Side-chain changes in a nanobody designed against an L,D-transpeptidase catalytic domain

The chemical problem at this site is a mixed surface: aromatic and aliphatic side chains lie among serines, asparagines and histidines, spread over strands and loops. A binder has to cover the nonpolar patches without stranding polar groups away from water or a partner. The target is an L,D-transpeptidase catalytic domain-containing protein from Bacillota, and the binder is a 119-residue nanobody. All structures and binding outcomes here are computed predictions, not measurements.

Target sequence: MPSYNIRVSIERLRLDLLDGNEVVRSYPVALGKLATSTPQGNFTIISKVPYPNSYPGGPLSVFGTYWLGLSKPHYGIHGTNNPSSIGHYVSHGCIRMYNEDVNALAKIVPIGTPVRIRQK

Starting nanobody: EVQLLESGGGLVQPGGSLRLSCAASGRLFSVLSMAWFRQAPGKERELVSEIFFFGETNYADSVKGRFTISRDNSKNTLYLQMNSLKPEDTAVYYCNALDQVGTTLVDYWGQGTLVTVSS

Backbone model:
């Protein structure tokens, strides 16, 4: 049974998918700007919804093509309608991914997957 | 249970303005996002504008610079200010709220309000 967990590094602007301690994939992300920083802590994925608030909006919604809700209310890992934002501190705290990347991540990780968000 | 009720639609000449309101009969201040959609006759419903819980906004290209979405949490009301209206803005406009309830996402929809822009 895979031991998937997710690690988000604020200073590197990256989301790593791990199996146990082995990094399996790594993705660039957009994170919160200083005034609305992405929260550090230990969370879990509690929902997985394709095209959230997106019927029929889809890639045109700020959520992009997938929403992975976190155990911290109102926060999630999601796609984007602004791919040029990836790699920058521009969100209001959610973790943005390219739509292709969040779709790929969502196919792999189940609800309950640990998500650890740290400065480093 | 959340119910949404749109108002403010009507008949207006090109170049005119309307302000749509969406009143909630429940508590919407904790939802992930709220949005306006529209559906013209014979077309699919399309996203017009959305506003996140934390205040970030998004607009369809066809309405940028003319429409403004806003939310008044003290009145539990979503607004759409529509300026410089064009005949192609004619549609039924729907209010939407997206909320995370436990481990699921739930959409709430209003019944719609008709906007007719006619020369």
């Amino acid at each position: 049974m895979p031991s998937y967990n997710i690690r988000v590094s604020i200073e590197r602007l990256r989301l790593d998918l791990l199996d146990g301690n082995e990094v399996v994939r790594s993705y660039p992300v957009a994170l919160g700007k200083l005034a609305t920083s992405t929260p550090q802590g230990n969370f879990t994925i509690i929902s997985k919804v394709p095209y959230p608030n997106s019927y029929p909006g889809g890639p045109l919604s700020v959520f992009g093509t997938y929403w992975l809700g976190l155990s911290k209310p109102h926060y999630g890992i999601h796609g984007t309608n602004n791919p040029s934002s990836i790699g920058h501190y521009v969100s209001h705290g959610c973790i943005r991914m390219y739509n292709e990347d969040v779709n790929a991540l969502a196919k792999i990780v189940p609800i309950g997957t640990p998500v650890r968000i740290r400065q480093k | 249970e959340v119910q949404l009720l749109e108002s403010g639609g009507g008949l207006v000449q090109p170049g005119g303005s309307l302000r749509l309101s969406c009143a909630a009969s429940g508590r919407l201040f904790s939802v992930l996002s709220m949005a306006w959609f529209r559906q013209a006759p014979g077309k699919e419903r399309e996203l017009v504008s959305e506003i996140f819980f934390f205040g970030e906004t998004n607009y369809a290209d066809s309405v940028k610079g003319r429409f403004t979405i806003s939310r008044d949490n003290s009145k539990n009301t979503l607004y759409l200010q529509m300026n410089s209206l064009k005949p192609e803005d004619t549609a039924v406009y729907y209010c939407n709220a997206l909320d995370q309830v436990g481990t699921t996402l739930v959409d709430y929809w209003g019944q719609g309000t008709l906007v007719t822009v006619s020369s």

Numbering runs sequentially along each chain, not by an antibody scheme. Each variant is made from and compared with the parent sequence, the best design up to that point. Residues belong to the nanobody unless assigned to the target.

1. In the modeled complex, the Glu50 to Ser variant binds less favorably than the parent sequence. In CDR2, Glu50 rests against target Ser61 and hydrogen-bonds to it and to the backbone of target Val62. The variant has no reliable pose, but serine is probably too short to reach these partners. Glu50 stays.

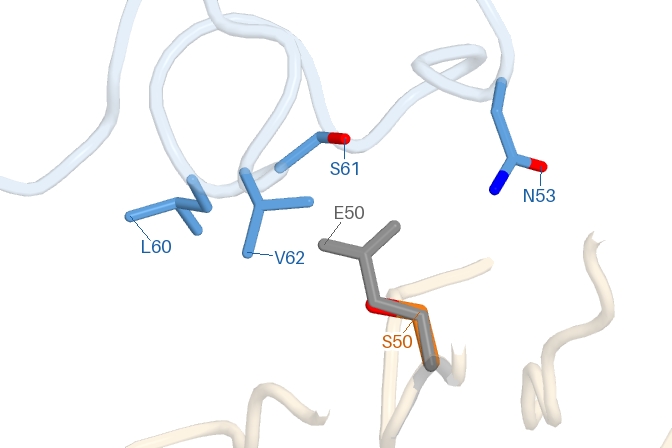
Glu50 to Ser, laid onto the parent's pose near target Asn53, Leu60, Ser61 and Val62, with the old side chain gray, the new one orange and target residues blue. Throughout, dashed lines are the polar contacts of just the one model drawn; some don't hold up in repeat predictions, and the text doesn't count them.

2. For Leu98 to Glu, the prediction is sharply reduced binding. Leu98, in CDR3, lies against target Phe63, and the variant cannot be placed with confidence. A carboxylate beside that nonpolar ring would likely be costly to strip of water. The swap is dropped.

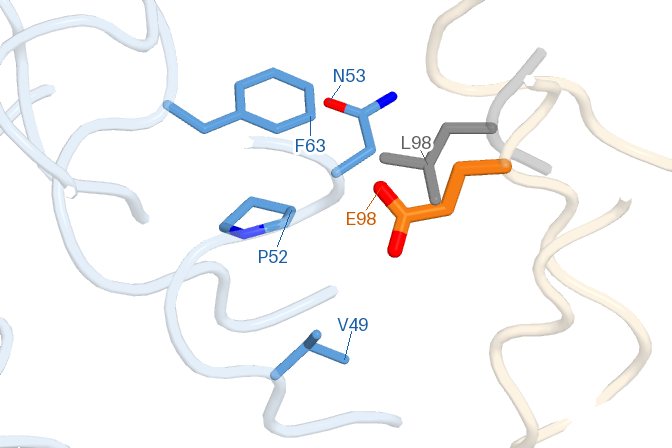
Leu98 to Glu, with target Val49, Pro52, Asn53 and Phe63.

3. The Ser30 to Thr variant's predicted grip is about as tight as before. Both residues at this CDR1 position hydrogen-bond to target His74 through their backbone, which may explain why an added methyl group matters little. The parent sequence keeps Ser30.

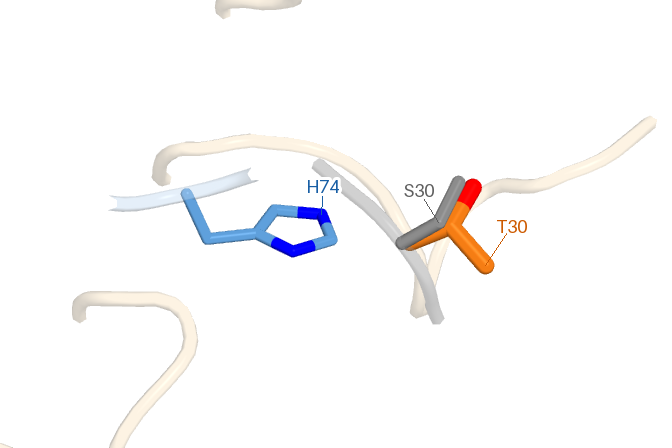
Ser30 to Thr, with target His74.

4. The grip of the Gly102 to Pro variant is predicted to loosen greatly. Gly102, in CDR3, only grazes target Ile46, so lost contacts hardly explain this. The variant has no dependable pose, and proline may forbid a loop shape that glycine allows. Gly102 is retained.

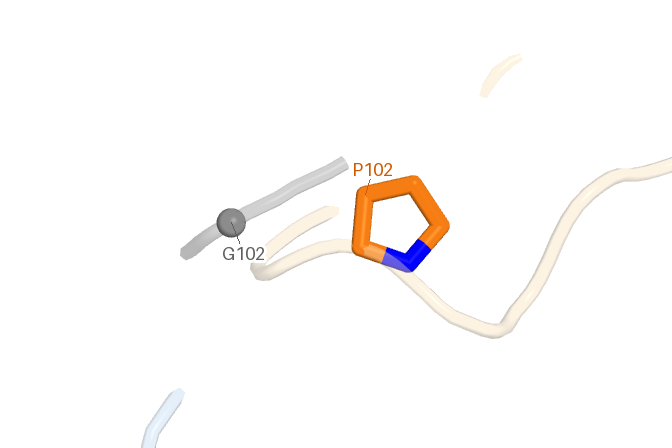
Gly102 to Pro, with no target residue close enough to be drawn.

5. With Asp107 swapped to Asn, predicted binding rises. Asp107, in CDR3, has no steady target contact, whereas Asn107 hydrogen-bonds to the backbone of target Ser54. The neutral amide can donate a hydrogen bond as the carboxylate cannot, which plausibly outweighs the loss of the Ser30 backbone bond to target His74. Asn107 enters the parent sequence.

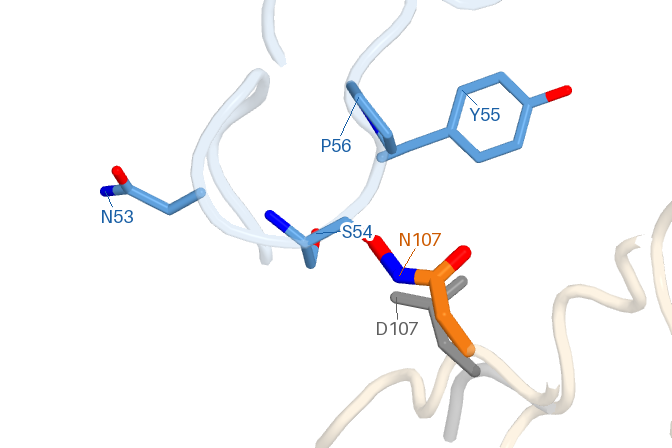
Asp107 to Asn, with target Asn53, Ser54, Tyr55 and Pro56.

6. Given Gln100 to Tyr, the model expects improved binding. In this parent, Gln100 of CDR3 hydrogen-bonds to target Ser47. Tyr100 keeps that bond, adds one to target Trp67 and lies against target Ile46 and Ser47, although Leu105 loses its packing against target Trp67. A broad ring with a polar tip appears to suit these mixed strand residues. Tyr100 is carried forward.

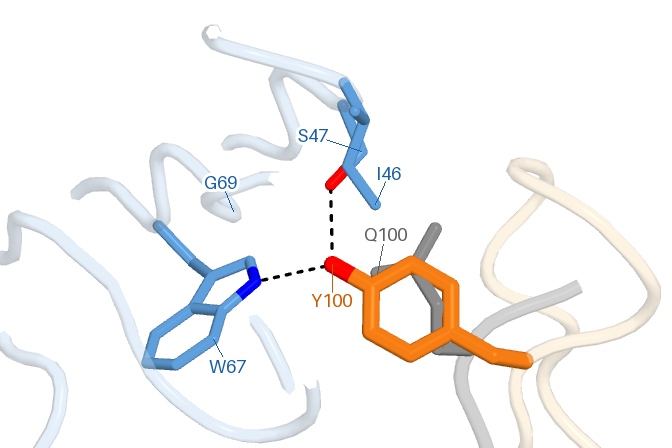
Gln100 to Tyr, with target Ile46, Ser47, Trp67 and Gly69.

7. The Asn96 to Thr variant is computed to bind more favorably than the parent sequence. Both residues, at the base of CDR3, merely brush target Asn53. Elsewhere, hydrogen bonds disappear between Glu56 and target His92 and between Asn58 and the backbone of target Leu60. The contacts do not explain the gain. Thr96 joins the parent sequence.

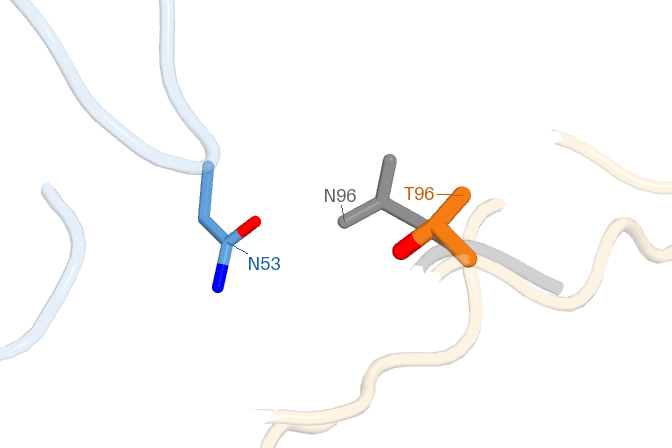
Asn96 to Thr, with target Asn53.

8. Returning Tyr100 to Gln gives a prediction of much weaker binding. Glutamine holds the hydrogen bond to target Ser47 but gives up the one to target Trp67, along with the packing on target Ile46 and Ser47. The Ser47 bond alone seems insufficient, and Tyr100 stays.

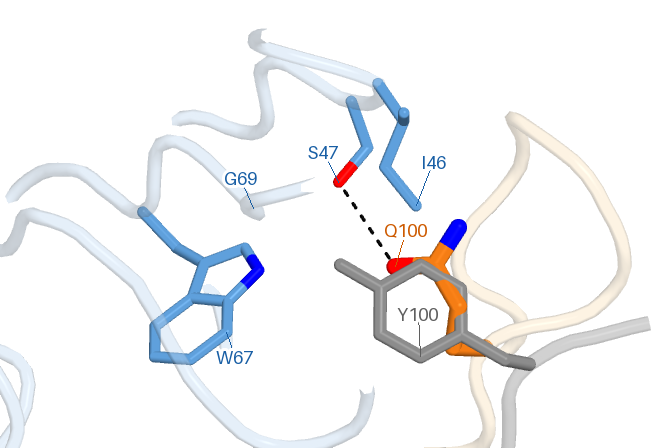
Tyr100 to Gln, with target Ile46, Ser47, Trp67 and Gly69.

9. The Glu50 to Leu variant's modeled grip is far looser than before. Glu50 now hydrogen-bonds to target Asn53 as well as target Ser61 and the Val62 backbone. Leucine yields no trustworthy pose, and its side chain can form none of these bonds. Together with the serine result, this suggests a need for both reach and polarity. Glu50 is kept.

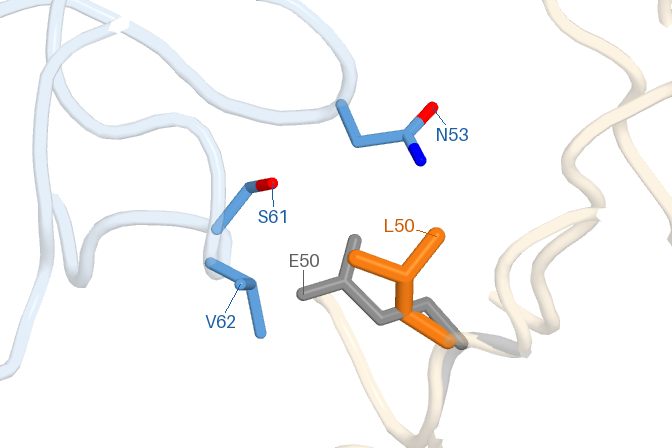
Glu50 to Leu, laid onto the parent's pose near target Asn53, Ser61 and Val62.

10. The grip of the variant combining Phe52 to Met and Phe54 to Val is predicted to tighten. In CDR2, Met52 covers target Val62 and Phe63 as phenylalanine does. Val54 stays against target Tyr75 and His92 but gives up target His74. Hydrogen bonds are lost from Ser30, Ser33 and Glu50 to target His74, Asn53 and Ser61, respectively. Slimmer nonpolar side chains may fit these loops more easily, but the contacts show no clear gain, and neither swap can be credited alone. Both are carried forward.

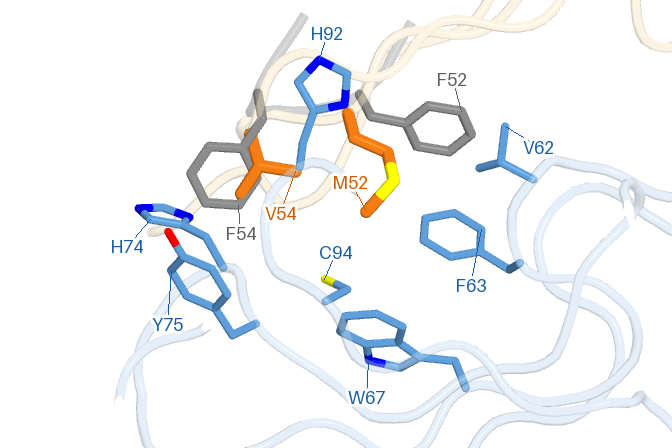
Phe52 to Met and Phe54 to Val, with target Val62, Phe63, Trp67, His74, Tyr75, His92 and Cys94.

11. With Tyr100 swapped to Gln in this updated parent, predicted binding falls steeply. Tyr100 still packs against target Ile46 and Ser47 and bonds to target Ser47 and Trp67, while the variant settles into no convincing pose. The reshaped CDR2 apparently cannot compensate for the tyrosine, which remains.

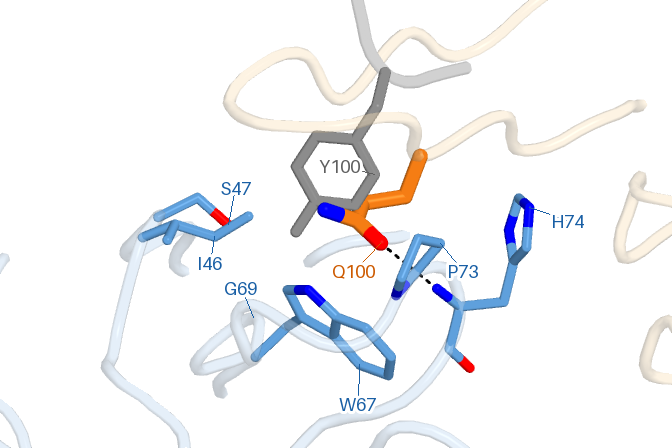
Tyr100 to Gln, with target Ile46, Ser47, Trp67, Gly69, Pro73 and His74.

12. Given Ser33 to Lys, the model expects essentially unaltered binding. Ser33, in CDR1, touches target Phe63. Lysine keeps that contact, extends along target Tyr55 and Pro56, and hydrogen-bonds to target Ser61 and the Pro56 backbone. Framework residues Ala35, Phe37 and Leu47 come against target Tyr55, but Phe37 and Glu50 lose target Asn53, and Leu47 loses target Ser61. The gains and losses may simply cancel. Ser33 stays.

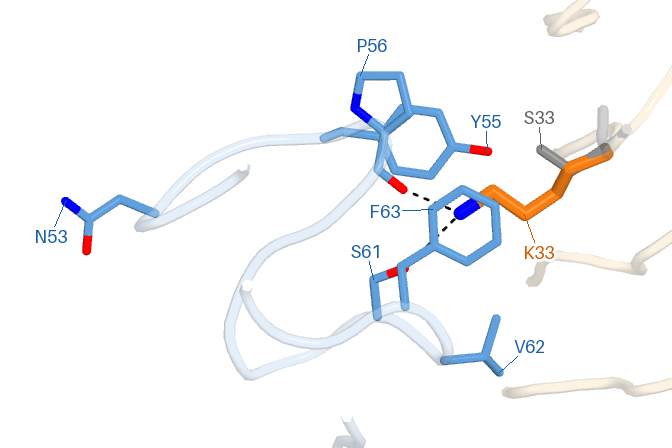
Ser33 to Lys, with target Asn53, Tyr55, Pro56, Ser61, Val62 and Phe63.

13. The variant with Ser30 to Arg and Tyr100 to Val is modeled to bind far less favorably than the parent sequence. Arg30, like serine, only skims target His74. Val100 loses the tyrosine's packing and hydrogen bonds and just reaches target Val49. Thr103 also leaves target Ile46, and framework contacts with target Asn53 and Ser61 go. The glutamine variants make position 100 the likelier cause, though the swaps are not tested separately. Neither is kept.

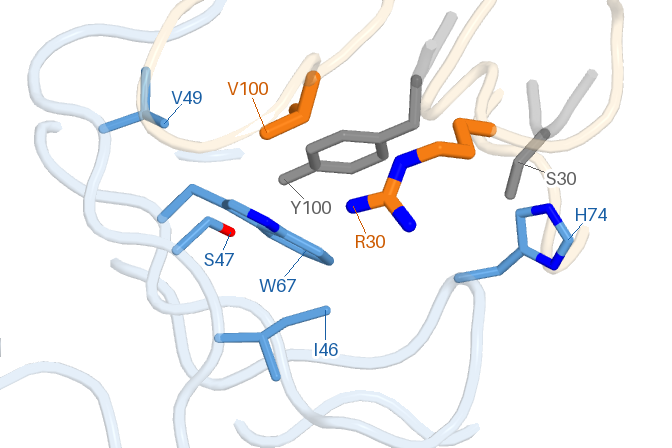
Ser30 to Arg and Tyr100 to Val, with the parent laid onto the new pose near target Ile46, Ser47, Val49, Trp67 and His74.

14. For Tyr100 to Phe, the prediction is reduced binding. The ring still meets target Ser47, but the hydrogen bonds to target Ser47 and Trp67 vanish, and neither this residue nor Thr103 packs against target Ile46. Since only the hydroxyl is removed, that group probably both bonds and positions the ring. The penalty is milder than with glutamine, suggesting that the ring contributes too. Tyr100 is retained.

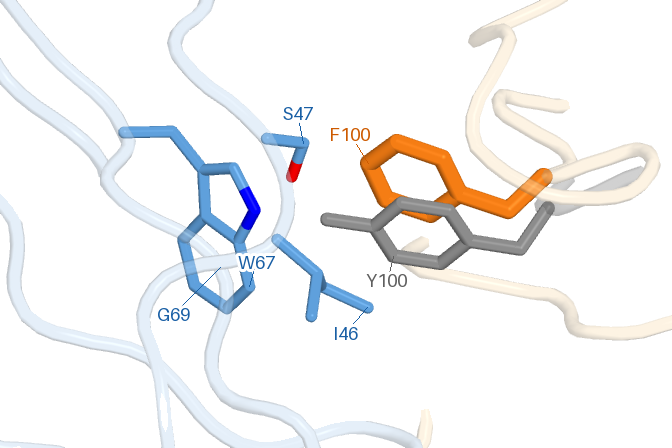
Tyr100 to Phe, with target Ile46, Ser47, Trp67 and Gly69.

15. The Leu98 to Ser variant's predicted grip is looser than before. Leu98 now lightly touches target Pro52, Asn53 and Phe63, whereas serine grazes target Tyr55 and Pro56. Phe37 shifts from target Asn53 to Tyr55, and Glu50 trades its bond to target Asn53 for one to Ser61. Taken with the glutamate result, this suggests that nonpolar bulk helps here even when contact is light. Leu98 stays.

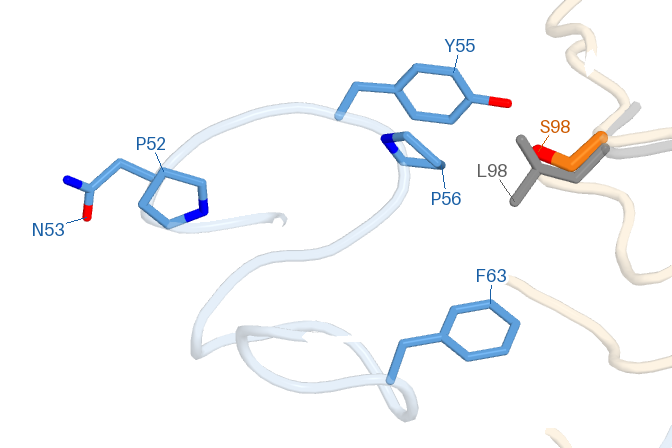
Leu98 to Ser, with target Pro52, Asn53, Tyr55, Pro56 and Phe63.

16. The grip of the Val54 to Tyr variant is expected to loosen markedly. Val54 sits against target Tyr75 and His92, and no reliable pose emerges for tyrosine. Phenylalanine fits here in earlier parents, so ring size alone is an incomplete explanation. The hydroxyl may lack room or a partner. Val54 is kept.

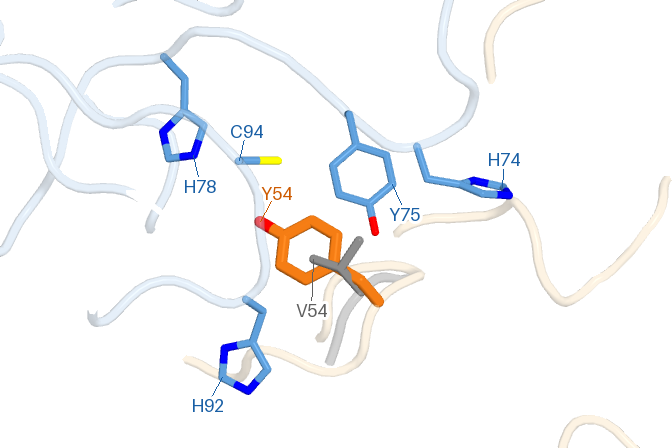
Val54 to Tyr, laid onto the parent's pose near target His74, Tyr75, His78, His92 and Cys94.

17. With Glu50 to Met and Thr57 to Ser in place, predicted binding falls sharply. Methionine packs against target Ser61, Val62 and Phe63 but lacks glutamate's hydrogen bonds to target Asn53 and the Val62 backbone. Nearby in CDR2, Thr57 has no steady contact and Ser57 scarcely reaches target Val62. Asn58 exchanges its bond to target Asn81 for one to the Leu60 backbone, and the framework contacts shift. Loss of the carboxylate fits the other position 50 results, but a role for Ser57 is not excluded. Both swaps are dropped.

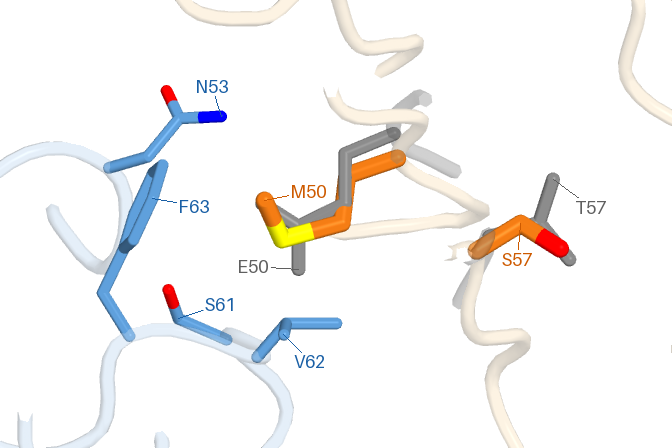
Glu50 to Met and Thr57 to Ser, with target Asn53, Ser61, Val62 and Phe63.

The best design is variant 10, which carries Phe52 to Met, Phe54 to Val, Asn96 to Thr, Gln100 to Tyr and Asp107 to Asn. Its interface is modeled with confidence, and it is predicted to bind far better than the starting nanobody.

Final nanobody: EVQLLESGGGLVQPGGSLRLSCAASGRLFSVLSMAWFRQAPGKERELVSEIMFVGETNYADSVKGRFTISRDNSKNTLYLQMNSLKPEDTAVYYCTALDYVGTTLVNYWGQGTLVTVSS

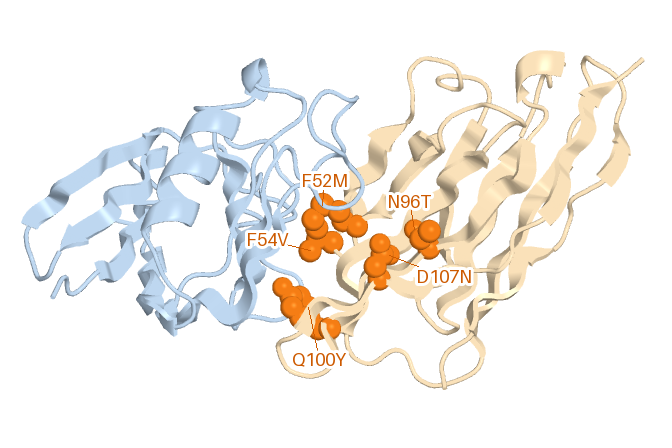
The final complex, with the target pale blue, the nanobody pale orange and side chains that differ from the start as orange spheres.

The predictions favor a binder that pairs nonpolar cover with well-placed hydrogen bonds. Position 100 does best with tyrosine, its ring against target Ile46 and Ser47 and its hydroxyl available to bond in the patch formed by target Ser47 and Trp67. Position 50 does best with glutamate, long and polar enough to engage target Asn53 and the Val62 backbone. Nonpolar side chains suit the neighboring surface: leucine at 98 near target Phe63 and, as a pair, Met52 on target Val62 and Phe63 with Val54 on target Tyr75 and His92. Asn107 and Thr96 are also favored, though neither has a firm contact in the final model.

Untested positions complete the modeled interface, notably Leu32 against target Phe63, Trp67 and His74, Phe53 against target His74, and Glu56 in a salt bridge with target Arg96. Threonine at 30 and lysine at 33 are tolerated without predicted benefit. The predictions argue against replacing Tyr100, short or nonpolar residues at 50, charged or small polar residues at 98, tyrosine at 54 and proline in place of Gly102.